Interviewer: The target is a putative CopG family transcriptional regulator from Thermogladius, possibly just one domain of it: MKRRRFGISLPEELACELDRISREHGLDRSSVIATAVEKYVEGMSHYKNRHECLGVCIAVTEGEPNLRLEEFREVVVGYYHNHAKGLCLNIFVLRGDSNKVLELYYKLKKSSKKTVLVPLH

The starting design is a 79-residue minibinder: QSHFFFDPKDIKDVVEILIKALKKIIEEADERGDEEKKKKFEELLKELERLEKEGASSYAFFIVIMRVFIKIYKYYFKQ

Structure prediction before any mutation:
């Protein structure tokens, strides 16, 4: 992963708290900041995506997808499966909670040869 | 094992979502100037919309939905 450098300015009290946390956990300041920013970005992404999502997810897998379909039943409106020559084509027609749709996508992405999530809305 | 795993009662919802997906793909093809792909997907869109207007049988929808799935797969993965 490529790293990017830039400077920041913090209120003195916050900078002191950052130094304390870094010392207590044996972490450098960059690591603590990266974790905090990652959590903030994740929270903002979920907030912006907390809505009814519509979409189609296509995944090519070597066998049956490694996921429990019952877990995602609330967002899967239709499912198509075709298996040939050691590869499976899986197509999910999706509607529902944006967080649940994204969870399905990322689980498929981890276990698939090819994955695409096609238009939300 | 090539089969659909959805209730025929859900066909309206599936079709609605596929129409939106087709419209997005058509828009993307138009932006790229790819008239051949735009035209092919417009034909599928028209067919789905016609079946919707006619109140077509689940079987008729099923056949067109299959063709749409295969076309979308080829569009994203065969290029």
């Amino acid at each position: 992963m490529k790293r990017r450098r830039f400077g920041i300015s913090l209120p003195e009290e916050l900078a002191c708290e950052l130094d304390r946390i870094s010392r207590e956990h044996g972490l450098d300041r960059s690591s603590v900041i990266a974790t905090a920013v990652e959590k903030y970005v994740e929270g903002m992404s979920h907030y912006k995506n907390r809505h009814e999502c519509l979409g189609v997810c296509i995944a090519v897998t070597e066998g049956e997808p490694n996921l429990r379909l019952e877990e995602f039943r609330e967002v899967v409106v239709g499912y198509y499966h075709n298996h040939a020559k050691g590869l499976c084509l899986n197509i999910f027609v999706l509607r529902g909670d944006s967080n649940k749709v994204l969870e399905l996508y990322y689980k498929l992405k981890k276990s698939s040869k090819k994955t695409v999530l096609v238009p939300l809305h | 094992q090539s089969h659909f795993f959805f209730d025929p009662k859900d066909i309206k919802d599936v079709v609605e979502i596929l129409i939106k997906a087709l419209k997005k793909i058509i828009e993307e093809a138009d932006e790229r100037g790819d008239e051949e792909k735009k035209k092919k997907f417009e034909e599928l869109l028209k067919e789905l919309e016609r079946l919707e207007k006619e109140g077509a049988s689940s079987y008729a929808f099923f056949i067109v939905i299959m063709r749409v799935f295969i076309k979308i797969y080829k569009y994203y993965f065969k290029q």

Where do they meet?

Designer: On a largely hydrophobic face of the target's β-sheet. A short binder strand pairs with the edge at target Tyr79 and His81, while the binder's first and third helices cover target residues including Leu54, Ile58, Leu89, Ile91 and Val93. The structures here are computed, not measured, so every effect on binding is a prediction too.

Interviewer: What happens with the binder swaps Gln1→Asn, Phe5→Met and Phe77→Leu?

Designer: The modelled interaction gets much weaker. In the baseline, our best design so far, Gln1 and Phe5 make backbone hydrogen bonds to target His83 and Tyr79, and Phe77 nestles against target Ile58 and Lys114 through Val116. The mutant has no reliable placement. Losing aromatic surface may matter, but the swaps can't be separated.

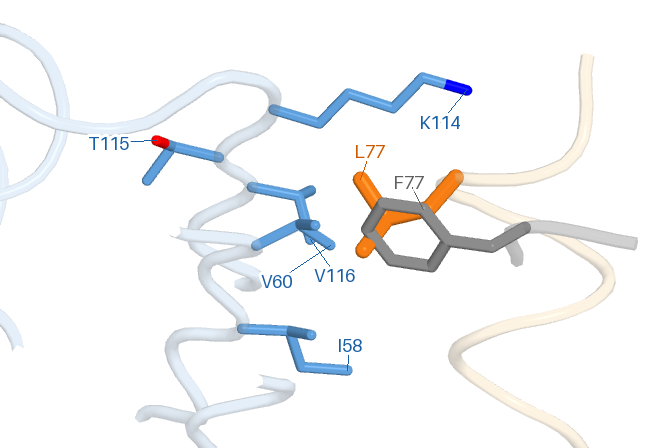
Phe77→Leu near target Ile58, Val60 and Val116, with the old side chain gray, the new one orange and target residues blue. Each close-up shows one of several predicted models, with close polar atoms joined by dashes; the description keeps to bonds found in a majority of the models.

Interviewer: And Phe4→Trp with Phe69→Met?

Designer: Predicted binding stays about level. Trp4, on the strand, still leans on target Tyr80. Met69, in the third helix, lets go of Tyr80 but keeps target Ile91 and Val93, while binder Lys20 and Lys24 gain contacts with target Leu120 and Val118. Gains and losses may cancel. The baseline stands.

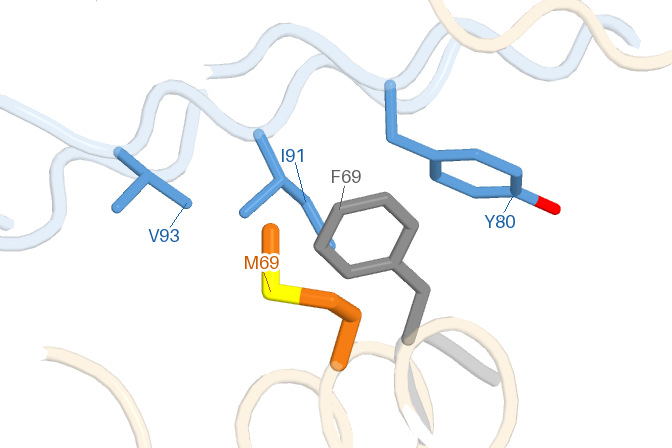
Phe69→Met beside target Tyr80, Ile91 and Val93.

Interviewer: What about Glu16→Pro alone?

Designer: That weakens the modelled interaction. Glu16 has no steady target contact, yet the mutant's position becomes uncertain. Proline lacks the backbone hydrogen a helix needs, so it probably distorts the first helix and disturbs neighbours that do touch the target.

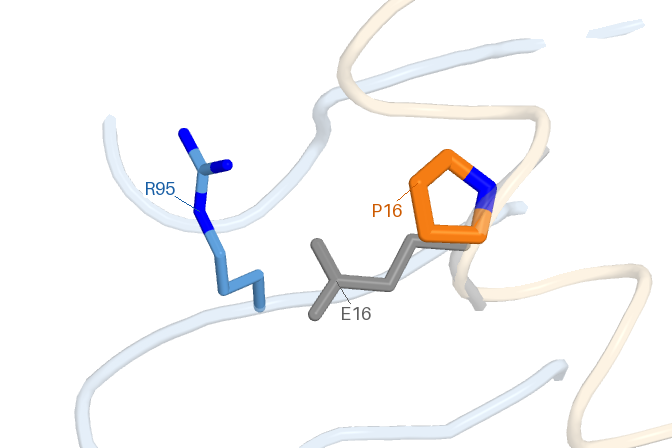
Glu16→Pro near target Arg95.

Interviewer: Suppose it's Glu16→Asp, together with Ile17→Tyr.

Designer: The modelled interaction is far weaker. Ile17 sits against target Leu54 and Val93, and the mutant finds no convincing fit. Tyrosine may be too bulky for that spot, and aspartate favors helices less than glutamate does. Either could contribute.

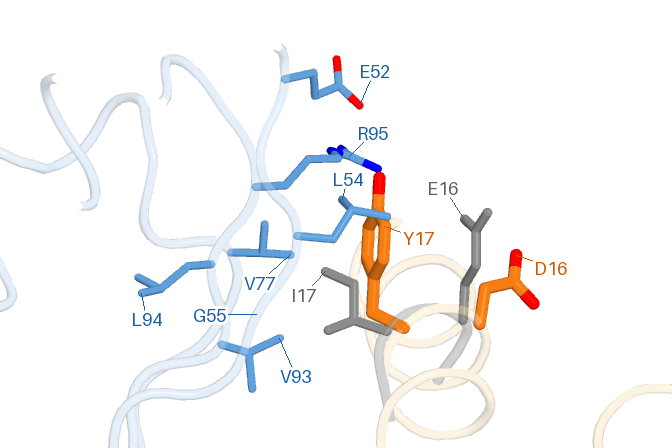
Ile17→Tyr and Glu16→Asp, laid onto the earlier pose, near target Leu54, Val93 and Arg95.

Interviewer: How do Phe6→Ile, Lys24→Arg and Phe77→Tyr fare?

Designer: They give a plainly weaker modelled interaction. Ile6 only grazes target Gly78, where the phenylalanine rested. Tyr77 trades the patch around target Ile58 and Val116 for Val60, perhaps to accommodate its hydroxyl. Binder Ser2 also loses its hydrogen bond to target Tyr80, and Phe5 its side-chain contact with target Tyr79. Arg24 and binder Tyr76 reach target Val118 and Ile58 respectively, apparently without making up the loss.

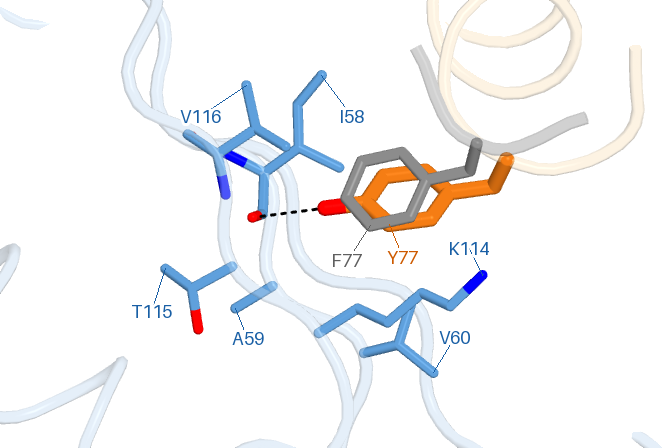
Phe77→Tyr among target Ile58, Val60, Lys114 and Val116.

Interviewer: Take Ser2→His, Ile17→Gln and Ile72→Met.

Designer: Predicted binding falls sharply, with no dependable arrangement to inspect. Ser2 supplied that hydrogen bond, while Ile72 only brushed target Ile58. Polar glutamine seems a poor match for Ile17's greasy partners, target Leu54 and Val93, though this mutant doesn't isolate it.

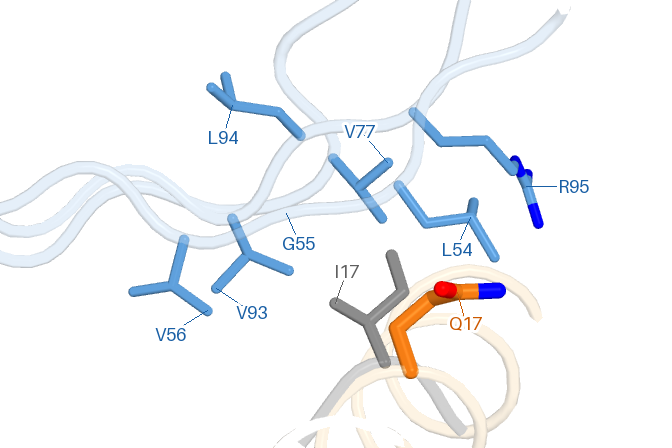
Ile17→Gln, laid onto the earlier pose, near target Leu54 and Val93.

Interviewer: What does Met66→Phe do?

Designer: It leaves the modelled interaction essentially unchanged. Both side chains lie against target Tyr80 from the third helix, and binder Lys24 picks up target Val118. Either hydrophobic shape seems to serve, so Met66 stays.

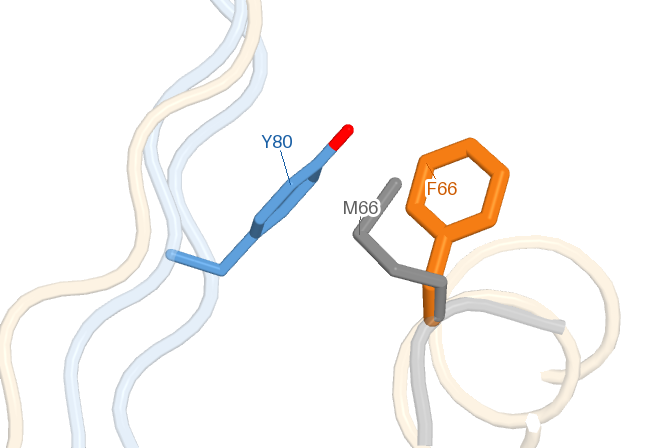
Met66→Phe against target Tyr80.

Interviewer: And Lys20→Asn with Tyr73→Phe?

Designer: A much weaker modelled interaction results, and the binder's location is unresolved. Lys20 lay along target Leu54, and Tyr73 against target Leu89. Asparagine lacks lysine's long hydrocarbon stem, and phenylalanine lacks the hydroxyl. I can't tell which omission matters.

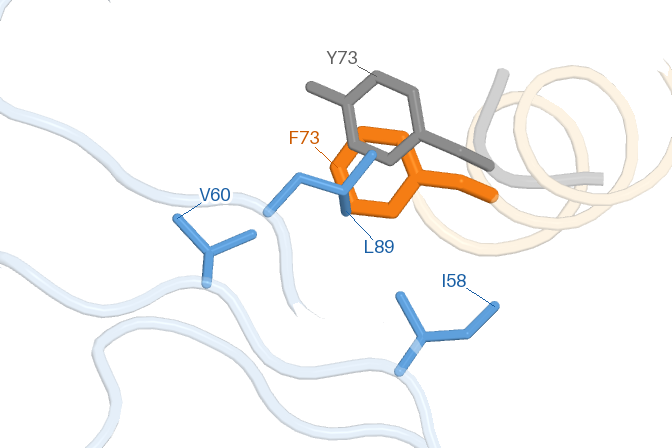
Tyr73→Phe near target Ile58, Val60 and Leu89.

Interviewer: What comes of Phe6→His, Ile17→Met and Phe69→Met?

Designer: The modelled interaction weakens greatly, leaving no trustworthy pose. The original residues cover target Gly78, Leu54, Tyr80, Ile91 and Val93. Met69 was tolerated alongside Trp4, so suspicion leans toward the more polar His6, the more flexible Met17, or the combination.

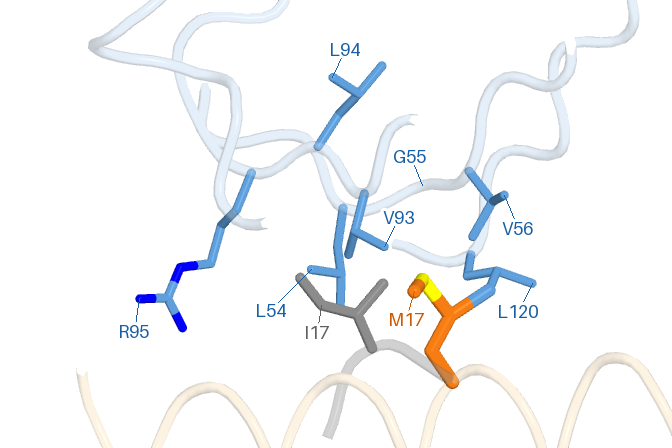
Ile17→Met near target Leu54, Val56 and Val93.

Interviewer: How about Lys20→Asn, Ala21→Met and Tyr76→Ile?

Designer: Binding is predicted to be far weaker. Besides shortening Lys20, this removes the ring lying over target Val116 and Val118, and enlarges Ala21, which just skimmed target Val56. With no settled complex, the cause stays open, though Asn20 also appeared in an earlier large drop.

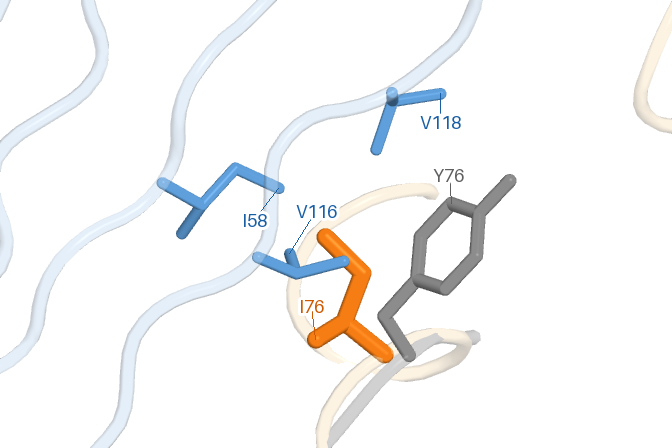
Tyr76→Ile, laid onto the earlier pose, near target Ile58, Val116 and Val118.

Interviewer: Back on the strand, His3→Phe?

Designer: The modelled interaction hardly changes. His3's backbone hydrogen bond to target His81 gives way to a glancing contact, and binder Ser2 loses its bond to target Tyr80, while binder Lys24 gains target Val118. Those strand bonds look dispensable here, but the baseline keeps His3.

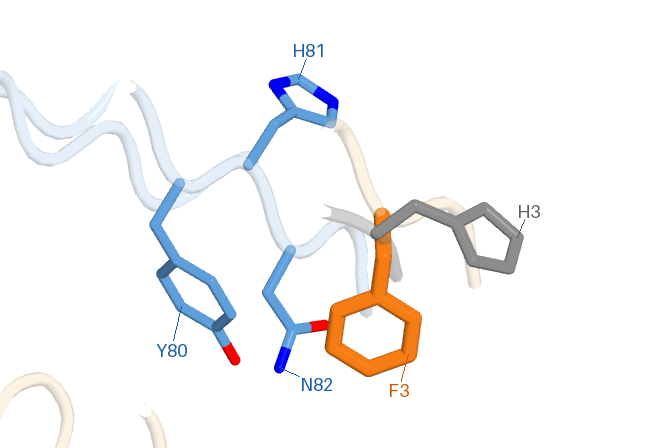
His3→Phe beside target Tyr80, His81 and Asn82.

Interviewer: Now Gln1→Ser, Pro8→Glu and Phe77→Ile.

Designer: These make the modelled interaction weaker and the docking uncertain. Gln1 bonded to target His83 through its backbone, which serine retains, and Pro8 had no steady contact. Isoleucine may fill Phe77's place by target Ile58 poorly, although replacing proline could also alter the start of the first helix.

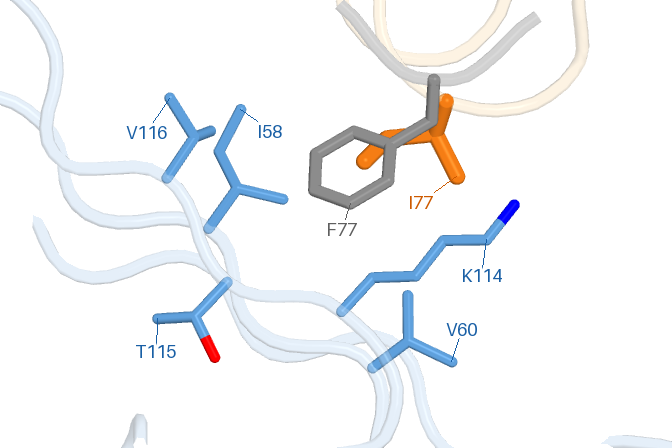
Phe77→Ile, laid onto the earlier pose, near target Ile58, Lys114 and Val116.

Interviewer: And Phe77→Ala by itself?

Designer: Much weaker, as modelled, with no well-defined binding position. A methyl group can't span target Ile58, Lys114, Thr115 and Val116 as the ring does. Because the swap comes alone, it is good evidence that Phe77 anchors the third helix.

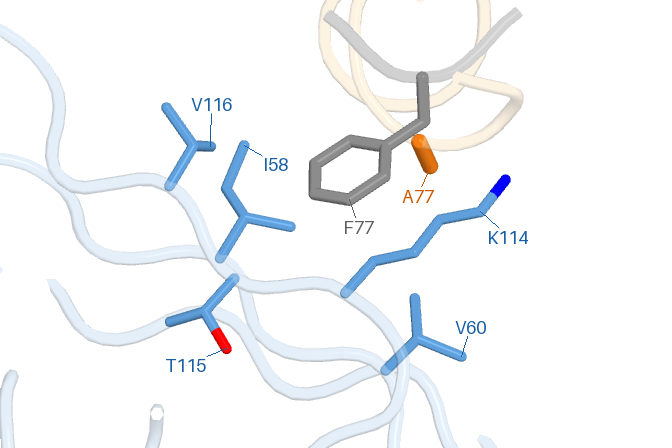
Phe77→Ala, laid onto the earlier pose, near target Ile58, Lys114, Thr115 and Val116.

Interviewer: What about Ser2→Gly with Phe5→Tyr?

Designer: The modelled interaction gets stronger. Tyr5 keeps the backbone bond and side-chain contact with target Tyr79 and extends to target His81. Binder Lys24 meets target Val118, while the hydrogen bonds from binder positions 1 and 2 disappear. Tyrosine's reach or glycine's flexibility could be responsible. Both go into the new baseline.

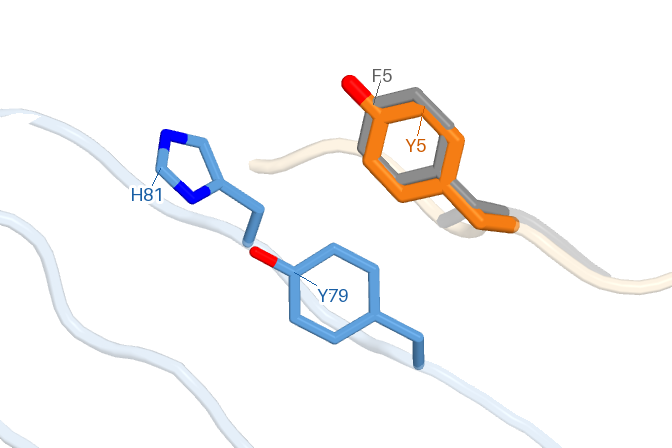
Phe5→Tyr beside target Tyr79 and His81, with the old binder laid onto the new pose.

Interviewer: From there, Leu18→Phe and Phe77→Leu?

Designer: Predicted binding drops steeply, and no credible pose remains. Leu18 only lightly touched target Val56 and Val93, so a ring there might crowd the helices. Leu77 gives up the ring, which in this baseline also reaches target Val60. That fits the other losses at 77, without excluding an effect of Phe18.

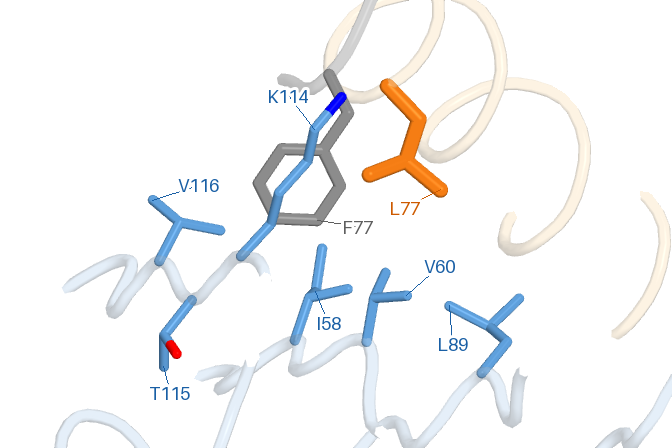
Phe77→Leu, laid onto the earlier pose, near target Ile58, Val60 and Val116.

Interviewer: What does Phe4→Leu give?

Designer: A stronger modelled interaction, so Leu4 joins the baseline. Leucine rests on target Tyr80 just as phenylalanine did, and the contacts don't explain the gain. Evidently this position needs no aromatic ring.

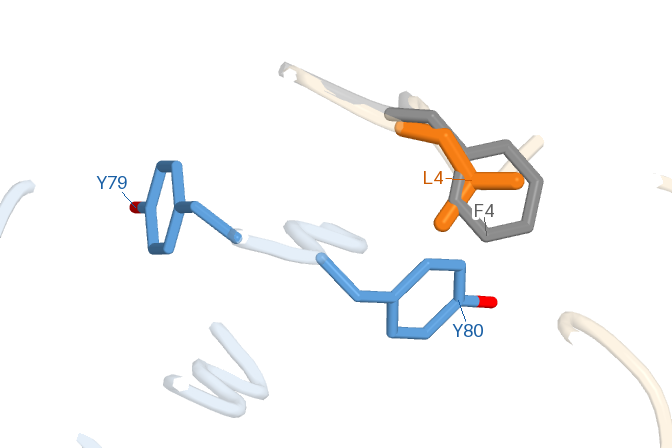
Phe4→Leu beside target Tyr79 and Tyr80.

Interviewer: And Lys20→Ser with Tyr73→Phe?

Designer: The modelled interaction becomes much weaker, without a reliable placement. Lys20 now stretches across target Leu54, Leu120 and His121, a span serine is unlikely to cover. But the tyrosine beside target Leu89 again loses its hydroxyl at the same time, so the two effects remain entangled.

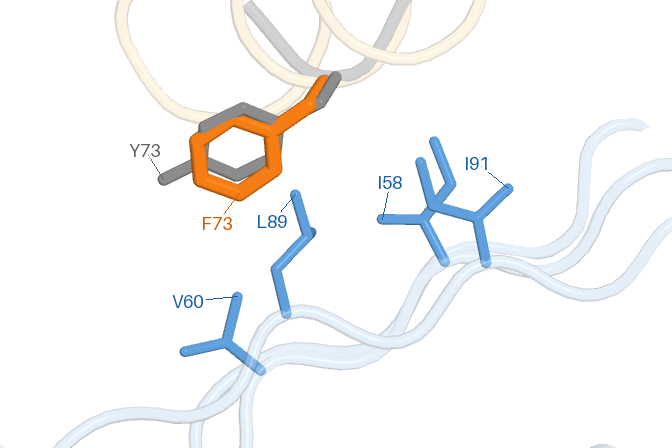
Tyr73→Phe among target Ile58, Val60, Leu89 and Ile91.

Interviewer: What if the only swap is Tyr73→Trp?

Designer: Predicted binding is far weaker. Tryptophan still touches target Leu89, so the contacts offer no explanation. Its wider ring may fit badly, or the hydroxyl may matter, which would also agree with both Phe73 mutants.

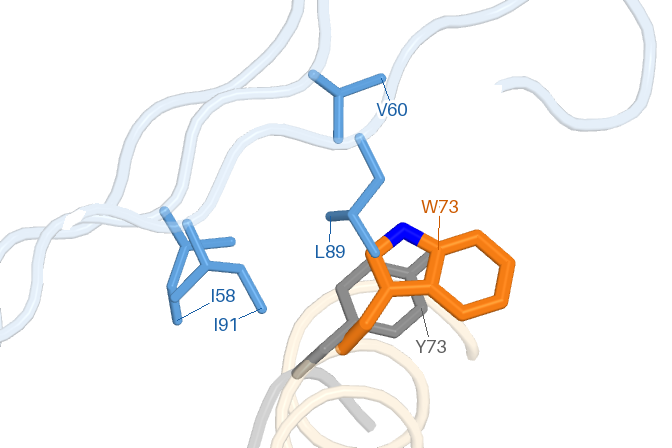
Tyr73→Trp among target Ile58, Val60, Leu89 and Ile91.

Interviewer: How do Gln1→Ser, Asp10→Asn and Ala21→Leu turn out?

Designer: The modelled interaction gets much stronger, and all three are kept. Where Ala21 met target Leu120, leucine also reaches Val56 and Val118. Uncharged Asn10 settles against target Val77, which aspartate only grazed, while Ser1 stays marginal. Binder Ile72 gains target Ile58 and Ile91, though binder Lys24 loses target Leu120. Fuller hydrophobic packing is a plausible reason, but no swap earns the credit alone.

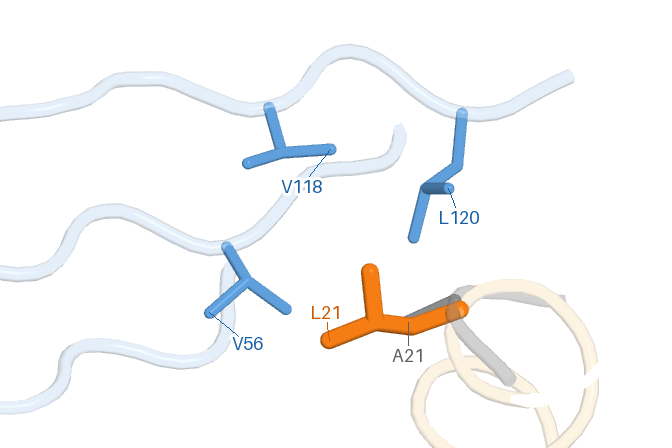
Ala21→Leu against target Val56, Val118 and Leu120.

Interviewer: Which design comes out best overall?

Designer: That last mutant, with a confidently modelled interface and far stronger predicted binding than the start. It carries Gln1→Ser, Ser2→Gly, Phe4→Leu, Phe5→Tyr, Asp10→Asn and Ala21→Leu: SGHLYFDPKNIKDVVEILIKLLKKIIEEADERGDEEKKKKFEELLKELERLEKEGASSYAFFIVIMRVFIKIYKYYFKQ

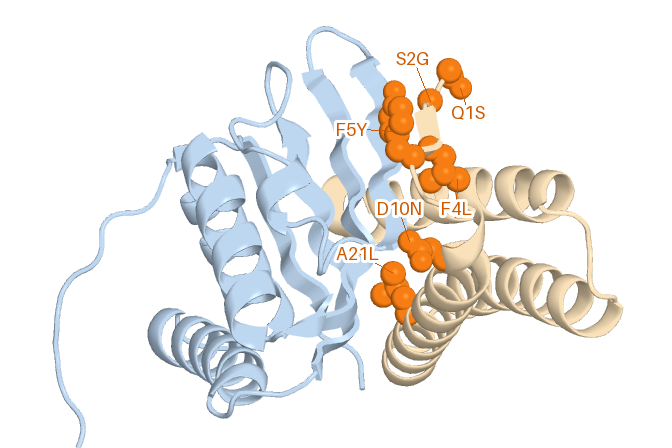
The whole final complex, with the target pale blue, the binder pale orange and side chains that differ from the start as orange spheres.

Interviewer: So what does this target want from a binder?

Designer: The predictions favor an edge-pairing strand and two helices covering the sheet with closely fitted side chains. On the binder's strand, they favor leucine at 4 against target Tyr80 and, less certainly, tyrosine at 5 against target Tyr79.

In the third helix, the clearest preferences are Phe77 by target Ile58 and Val116, and Tyr73 by target Leu89. Tyr76 and Phe69 extend that cover, and position 66 takes methionine or phenylalanine.

In the first helix, they favor Ile17 over target Leu54 and Val93, a long Lys20, Leu21 toward target Val56, and neutral Asn10, though all were changed only in combinations. Binder Glu16 ends up forming a salt bridge with target Arg95.

The predictions argue against proline within that helix, shrinking Phe77, and tryptophan at 73. More tentatively, they discourage replacing Ile17 or shortening Lys20.